User: The target is a DUF2170 family protein from Halomonas.

Target sequence: MTSITSIKNDIAEHVMWNLDLQHDCIRITNDDEIDVYLAHHGHQIIIESLLFESDAVIDSASLNDHILRTHQLLPLSSVGIKNIGGVDYYIAFGALSSTSSSQDIIHEIDVLMSNIPKFVSAYSDHIRVGEPA

Starting antibody Fv: VH: EVQLQESGPSLVKPSQTLSLTCSVTGDTNTYGSWSWIRKFPGNKLEYMGYIKLYMSPYYHPSLKSRISITRDTSKNQYYLQLNSVTTEDTATYYCARRSGLYWGQGTSVTVSS VL: DIVLTQSPATLSVTPGDSVSLSCRASQSVSNYLHWYQQKSHESPRLLIKYATRSISGIPSRFSGSGSGTDFTLSINSVETEDFGMYFCQQSYEDPYTFGGGTKLEIK

The predicted pose of the binder on its target:
Amino acid sequence: MTSITSIKNDIAEHVMWNLDLQHDCIRITNDDEIDVYLAHHGHQIIIESLLFESDAVIDSASLNDHILRTHQLLPLSSVGIKNIGGVDYYIAFGALSSTSSSQDIIHEIDVLMSNIPKFVSAYSDHIRVGEPA
Amino acid sequence: EVQLQESGPSLVKPSQTLSLTCSVTGDTNTYGSWSWIRKFPGNKLEYMGYIKLYMSPYYHPSLKSRISITRDTSKNQYYLQLNSVTTEDTATYYCARRSGLYWGQGTSVTVSS
Amino acid sequence: DIVLTQSPATLSVTPGDSVSLSCRASQSVSNYLHWYQQKSHESPRLLIKYATRSISGIPSRFSGSGSGTDFTLSINSVETEDFGMYFCQQSYEDPYTFGGGTKLEIK
Repeated sequence: MTSITSIKNDIAEHVMWNLDLQHDCIRITNDDEIDVYLAHHGHQIIIESLLFESDAVIDSASLNDHILRTHQLLPLSSVGIKNIGGVDYYIAFGALSSTSSSQDIIHEIDVLMSNIPKFVSAYSDHIRVGEPA
Repeated sequence: EVQLQESGPSLVKPSQTLSLTCSVTGDTNTYGSWSWIRKFPGNKLEYMGYIKLYMSPYYHPSLKSRISITRDTSKNQYYLQLNSVTTEDTATYYCARRSGLYWGQGTSVTVSS
Repeated sequence: DIVLTQSPATLSVTPGDSVSLSCRASQSVSNYLHWYQQKSHESPRLLIKYATRSISGIPSRFSGSGSGTDFTLSINSVETEDFGMYFCQQSYEDPYTFGGGTKLEIK
């Protein structure tokens, strides 16, 4: 509960990200406007970021099968679906032990931010709009 | 160093489509979020929309019915189309990195018969 | 849409004066408030990011403060090259919006 505040304070001295403490999470933003949300629940720290809205997906059954076969190929991050504010999103996320060091937390966030464009690229053919890379 | 340059017509007739190109050069590759912003006479700025890497673009709700933002990742170019223009679309148009750190020089567009 | 209200609309100063420009948001934007300068015939130039964060290459006389709904850009000892428009912009939620601007001019 109060550990989310201590996590923010511990990592703030060591990063160039913008950190914004919200009710039960930290919003972490890099210079490319990628948002990562960090939350602490019991035994684990969860970091997550949006990929795309579920409504933009051409065939969710096909995409979900592909994700389940492929998301482990990127290190430290996984893909799921989450409802946020009444909207379903595909998200990328990582999980750490609540006992993780600030260096481990920083590394996990850094890897997640690096993986966002890779996940989007990997699944872009399943998205109804835009032009794939 | 990252450089952005807008190109396109300086004069467009009402009811036509305004088409602009943003060319990006430097160390930045195709990854990134890129925005179109316009400045009206009278110094009012409007954030028209942006395109995230490999995702659907975001559009300002007032423009959604007539705006299109697209990209060509092989050329590192980003495009604005604004359909059915009126004299109220007369403005200087900028492309920019969504972070705000890099801006093009702007291109002045007049909509007039 | 989040409305950003800048005041004053125009600020006439003598070089060497220290000034403060105000930006007020219609709802909280946390620290997602950024300041730009735009001189005649130039593109906007980012001065301050996230309310208070300095930008490399921007003179130290520019500083930002505030959070939530009330934000201030301060210029200590205005120089002649500082004339132009100043805009605040929020990136807290879509659509991103700009303030109406403050014109800084020589008295």

Advisor: All structures and outcomes here come from prediction, with no binding measured.

User: Numbering each chain sequentially, with H: for heavy, L: for light and target residues unprefixed, is H:M55L predicted to bind more strongly or more weakly than the start?

Advisor: Neither; predicted binding is equivalent. In CDR-H2, methionine rests against L51 and F52 on a target strand. Leucine meets F52 and Y89 as the pose shifts, apparently an even hydrophobic trade. The starting design stays.

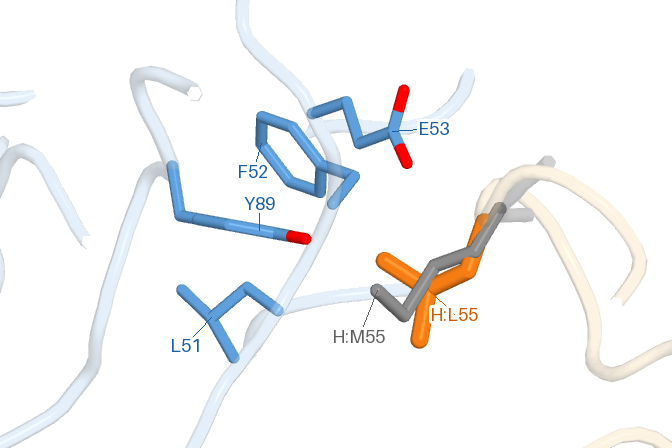
H:M55L near L51, F52 and Y89, with the old binder overlaid on the new pose, the old side chain gray, the new orange and target residues blue. The close-ups each come from a single predicted structure, whose polar contacts are dashed; only those that persist from model to model count as bonds in the text.

User: Could you help me understand how H:Y54S + H:S99P + L:Y32H affects recognition?

Advisor: Predicted recognition suffers badly, and the variant has no reliable placement. H:Y54 lay against helix residues V120 and S124, L:Y32 against D20 and R27, while H:S99 only grazed D31 and E33. Lost aromatic bulk or a stiffened CDR-H3 could be responsible.

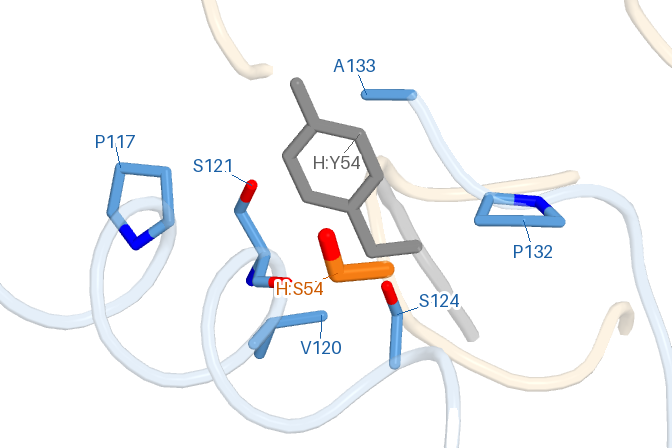
H:Y54S overlaid on the earlier pose, near V120, S121 and S124.

User: Does L:Y92R do anything to binding?

Advisor: Yes, it strengthens predicted binding. The CDR-L3 tyrosine had no stable partner, whereas arginine forms a salt bridge with D20, probably benefiting from that strand's negative charge. This becomes the best design so far.

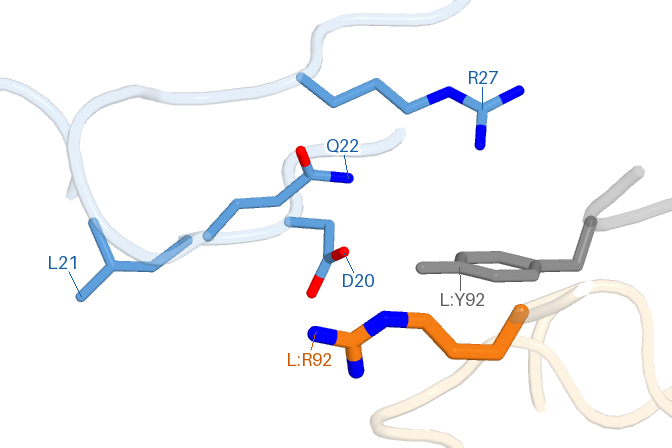
L:Y92R with D20 and R27.

User: Is H:Y54L + H:M55L + H:R98K stronger or weaker than that design?

Advisor: Stronger, by prediction, and all three changes carry forward. H:L54 loses tyrosine's backbone hydrogen bond to E53 but adds F52 and S124 to its V120 and I127 contacts. H:L55 adds L51 to L50, F52 and Y89. In CDR-H3, H:K98 forms a salt bridge with E33, which arginine only brushed, while H:R97 loses its own. H:K52 also engages E33 and D35. Better hydrophobic fit and charge pairing may both contribute, though H:M55L alone was neutral earlier.

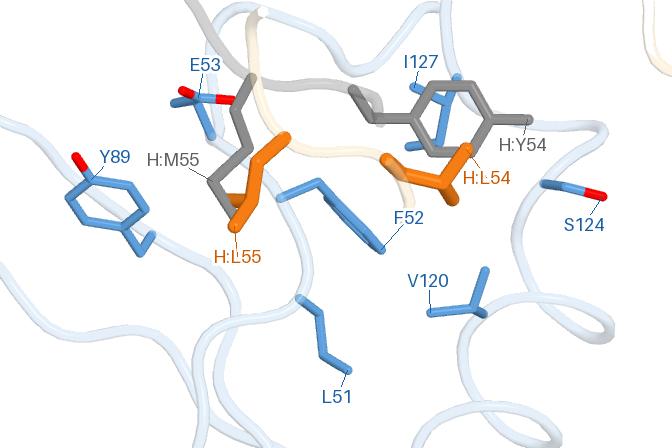
H:Y54L + H:M55L among F52, Y89, V120 and I127.

User: How does L:Y50R affect recognition?

Advisor: Recognition suffers in the prediction. Like the CDR-L2 tyrosine, arginine lies against N18, and it adds salt bridges with D31 and E33. These contacts don't explain the decline; perhaps a flat ring fits better.

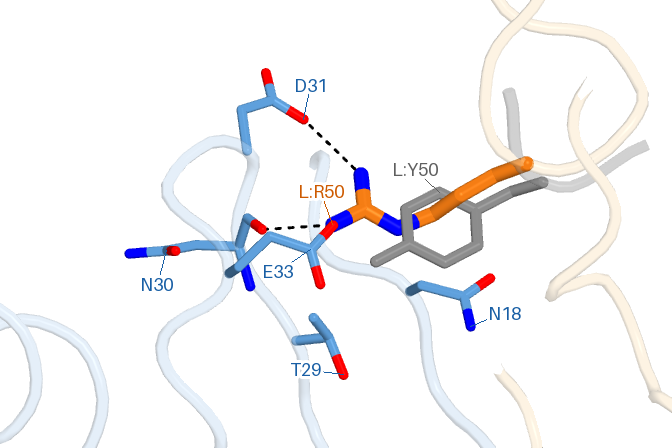
L:Y50R beside N18, D31 and E33.

User: Does H:Y31A + H:L54Y + H:L55E alter binding?

Advisor: Yes, predicted binding weakens sharply. Alanine in CDR-H1 gives up tyrosine's contact with V120 and hydrogen bond to S124. H:Y54 keeps V120 and I127 but loses F52 and S124, and H:E55 hardly reaches L50. Glutamate plausibly suits this hydrophobic patch poorly, but the changes can't be judged separately.

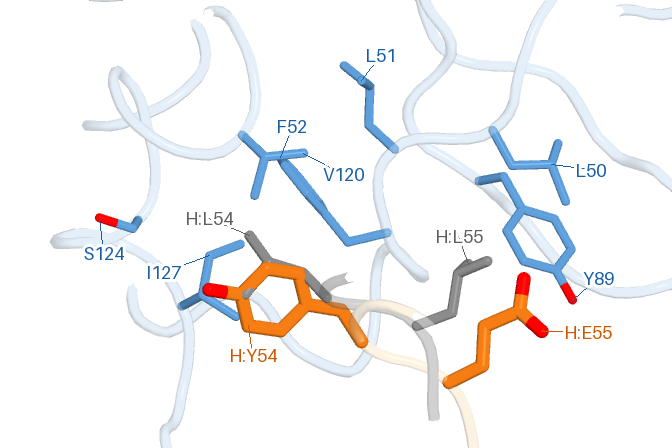
H:L54Y + H:L55E near L50, F52, V120 and I127.

User: Which describes H:K52R, a stronger binder or a weaker one?

Advisor: Neither; it is expected to bind equivalently. Lysine hydrogen-bonds to the E33 backbone and pairs with D35, while arginine only skims D35. Those bonds may add little, or the retained charge may suffice. Lysine stays.

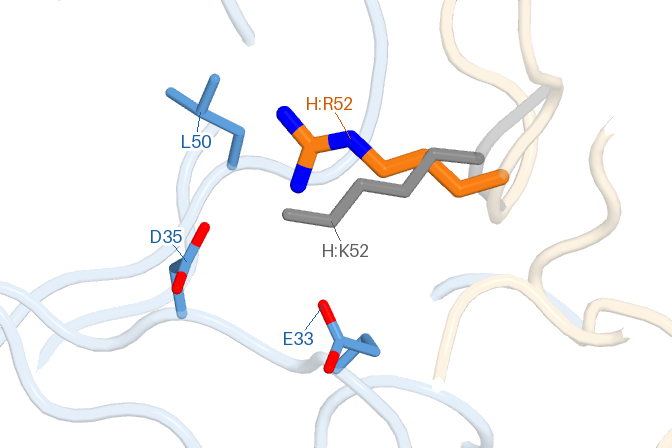
H:K52R near E33 and D35.

User: What is the effect of H:S56A on recognition?

Advisor: Predicted recognition looks essentially the same. This CDR-H2 serine hydrogen-bonds to E53 through backbone and side chain, while alanine makes only slight contact, suggesting those bonds are dispensable. Serine stays.

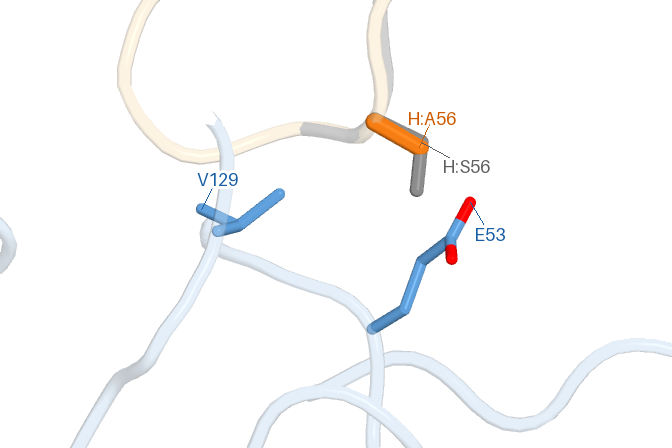
H:S56A beside E53 and V129.

User: Does L:S30K make any difference to binding?

Advisor: Yes, it strengthens computed binding and becomes the best design so far. In CDR-L1, serine's hydrogen bond to D20 becomes a salt bridge. L:Y32 gains a hydrogen bond to D20 and leaves R27, while L:R92 loses its D20 bridge. Lysine may be the better-placed partner for that acid.

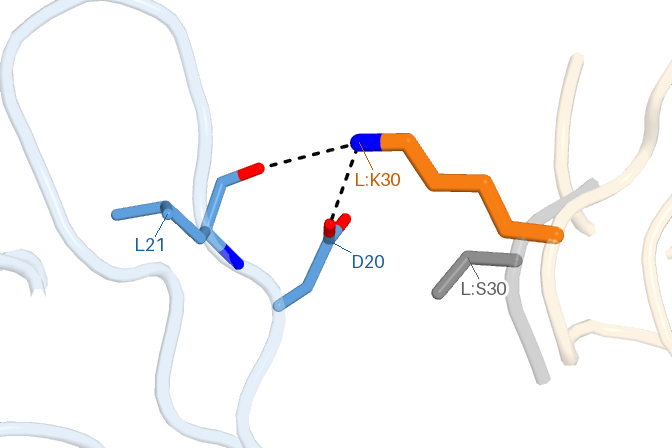
L:S30K with D20 and L21.

User: Does H:S33H + H:L55Y + L:Y32Q come out stronger or weaker?

Advisor: Weaker, as modelled. H:H33 bonds to the D32 backbone and leans on E33, both of which serine only grazed. H:Y55 bonds to the L50 backbone but leaves F52 and Y89. L:Q32 loses tyrosine's hold on D20, and H:S56 its bonds to E53. The new bonds seemingly fail to repay these losses.

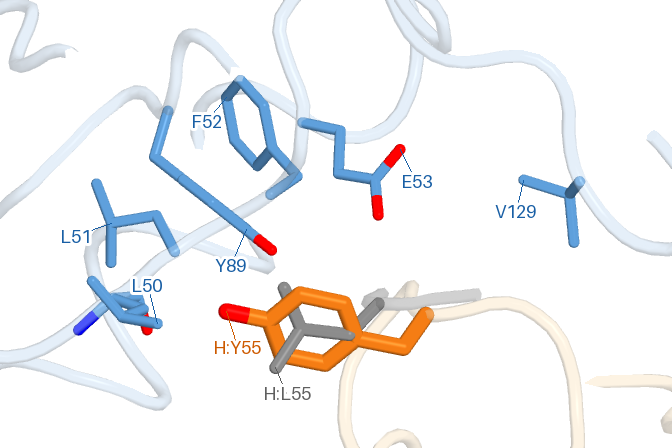
H:L55Y near L50, L51, F52 and Y89.

User: Can you explain what L:Y50A does to recognition?

Advisor: Predicted recognition suffers greatly. Tyrosine covered N18, which alanine scarcely reaches, and heavy-chain contacts with E33 and I116 are lost too. The ring may help seat the whole Fv.

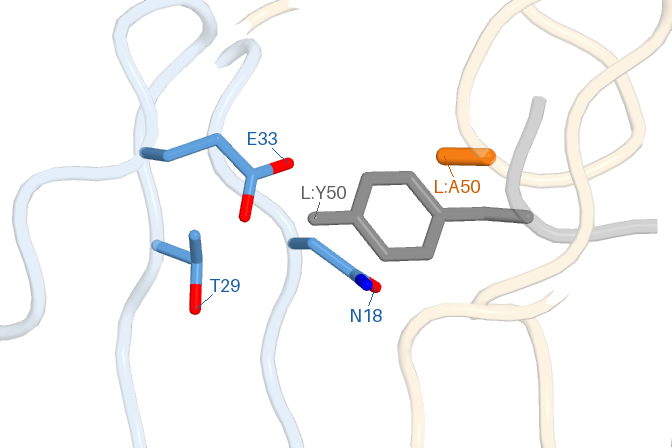
L:Y50A near N18, T29 and E33.

User: Does H:L54I + H:L55A + L:Y32R affect binding?

Advisor: Yes, predicted binding is far weaker, and the pose shifts. H:I54 loses F52 and S124, and H:A55 exchanges L50, F52 and Y89 for V129. L:R32 replaces tyrosine's hydrogen bond to D20 with a salt bridge and bonds to T29, but sits near the target's positive R27. Both poorer hydrophobic filling and repulsion are plausible causes.

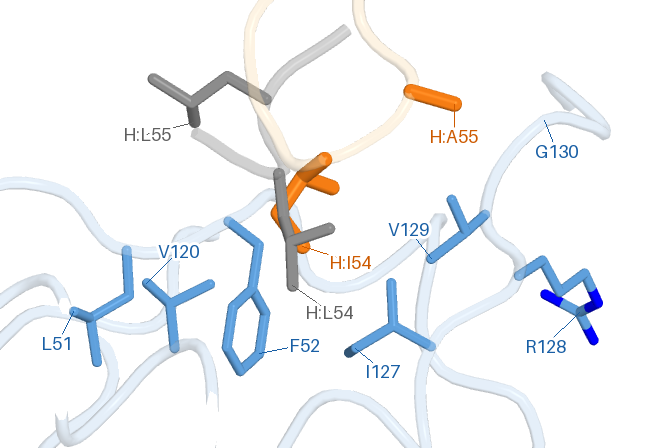
H:L54I + H:L55A near F52, V120, I127 and V129.

User: Is L:Y50I a stronger or weaker binder than the best design so far?

Advisor: A weaker one in the prediction, though less so than alanine. Isoleucine keeps tyrosine's contact with N18, yet heavy-chain contacts with E33 and I116 fall away. Branched bulk seems only a partial substitute for the ring.

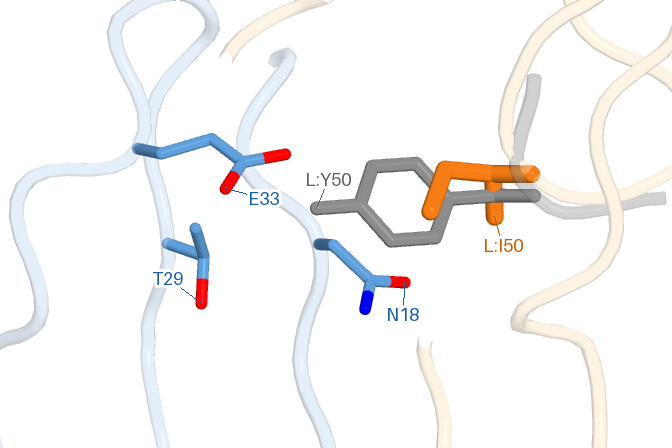
L:Y50I beside N18, T29 and E33.

User: How does recognition respond to H:T28S + H:S56P + L:K30S?

Advisor: It is predicted to suffer severely. Neither residue at H:28 has a lasting target contact. H:P56 touches E53 without serine's hydrogen bonds, and L:S30 reduces the D20 salt bridge to a hydrogen bond. That reverses an earlier gain, and since alanine was tolerated at H:56, proline's rigidity may add to the cost.

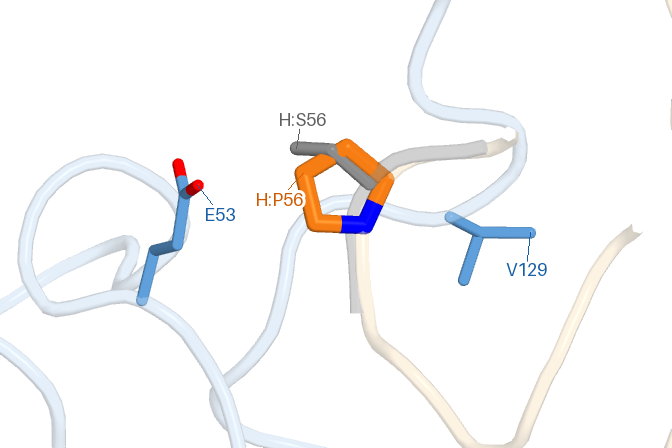
H:S56P beside E53 and V129.

User: Does L:Y50G do anything to binding?

Advisor: Yes, it greatly weakens predicted binding. Glycine leaves N18 almost untouched, and L:Y32 takes up contact with N18 and T29 while losing its hydrogen bond to D20. As with alanine, the missing bulk is the likely cause.

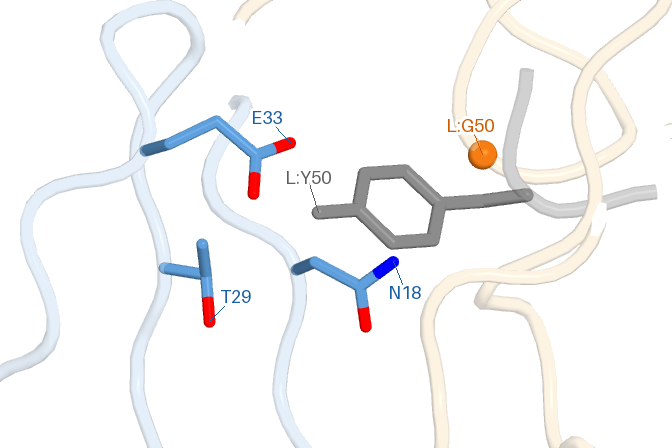
L:Y50G near N18, T29 and E33.

User: Which design is best overall, and what does this target want?

Advisor: The best carries H:Y54L + H:M55L + H:R98K + L:S30K + L:Y92R. It is predicted to bind far better than the start, with a confidently modelled interface.

Final sequence: VH: EVQLQESGPSLVKPSQTLSLTCSVTGDTNTYGSWSWIRKFPGNKLEYMGYIKLLLSPYYHPSLKSRISITRDTSKNQYYLQLNSVTTEDTATYYCARKSGLYWGQGTSVTVSS VL: DIVLTQSPATLSVTPGDSVSLSCRASQSVKNYLHWYQQKSHESPRLLIKYATRSISGIPSRFSGSGSGTDFTLSINSVETEDFGMYFCQQSREDPYTFGGGTKLEIK

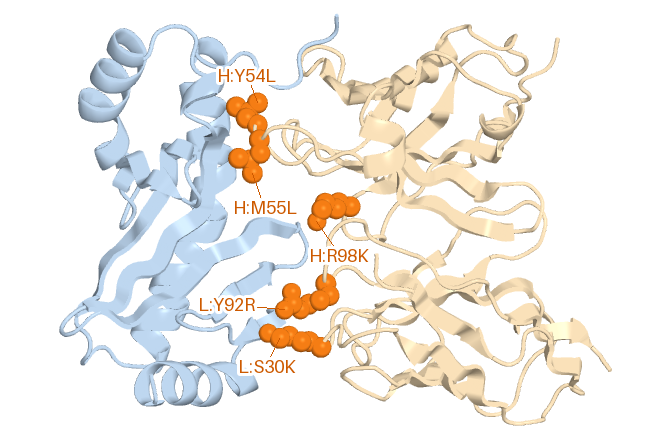
The whole final complex, target pale blue and binder pale orange, with side chains that differ from the start as orange spheres.

The predictions favor leucines at H:54 and H:55 against the hydrophobic patch of L50, F52, Y89, V120 and I127, with H:Y31 along the helix at S124. They favor positive side chains facing acids: L:K30 at D20, H:K98 at E33, and L:R92, although its bridge is absent from the final model. The evidence for H:31, H:54 and H:98 comes only from combined changes.

Tyrosine at L:50, against N18, outperforms every replacement tried, especially the smallest. H:52 tolerates arginine and H:56 alanine. Combinations that shrink or charge the hydrophobic contacts, replace L:Y32 or introduce proline fare poorly and are best avoided. Even new salt bridges, as L:Y50R shows, need not repay the loss of a well-fitted ring.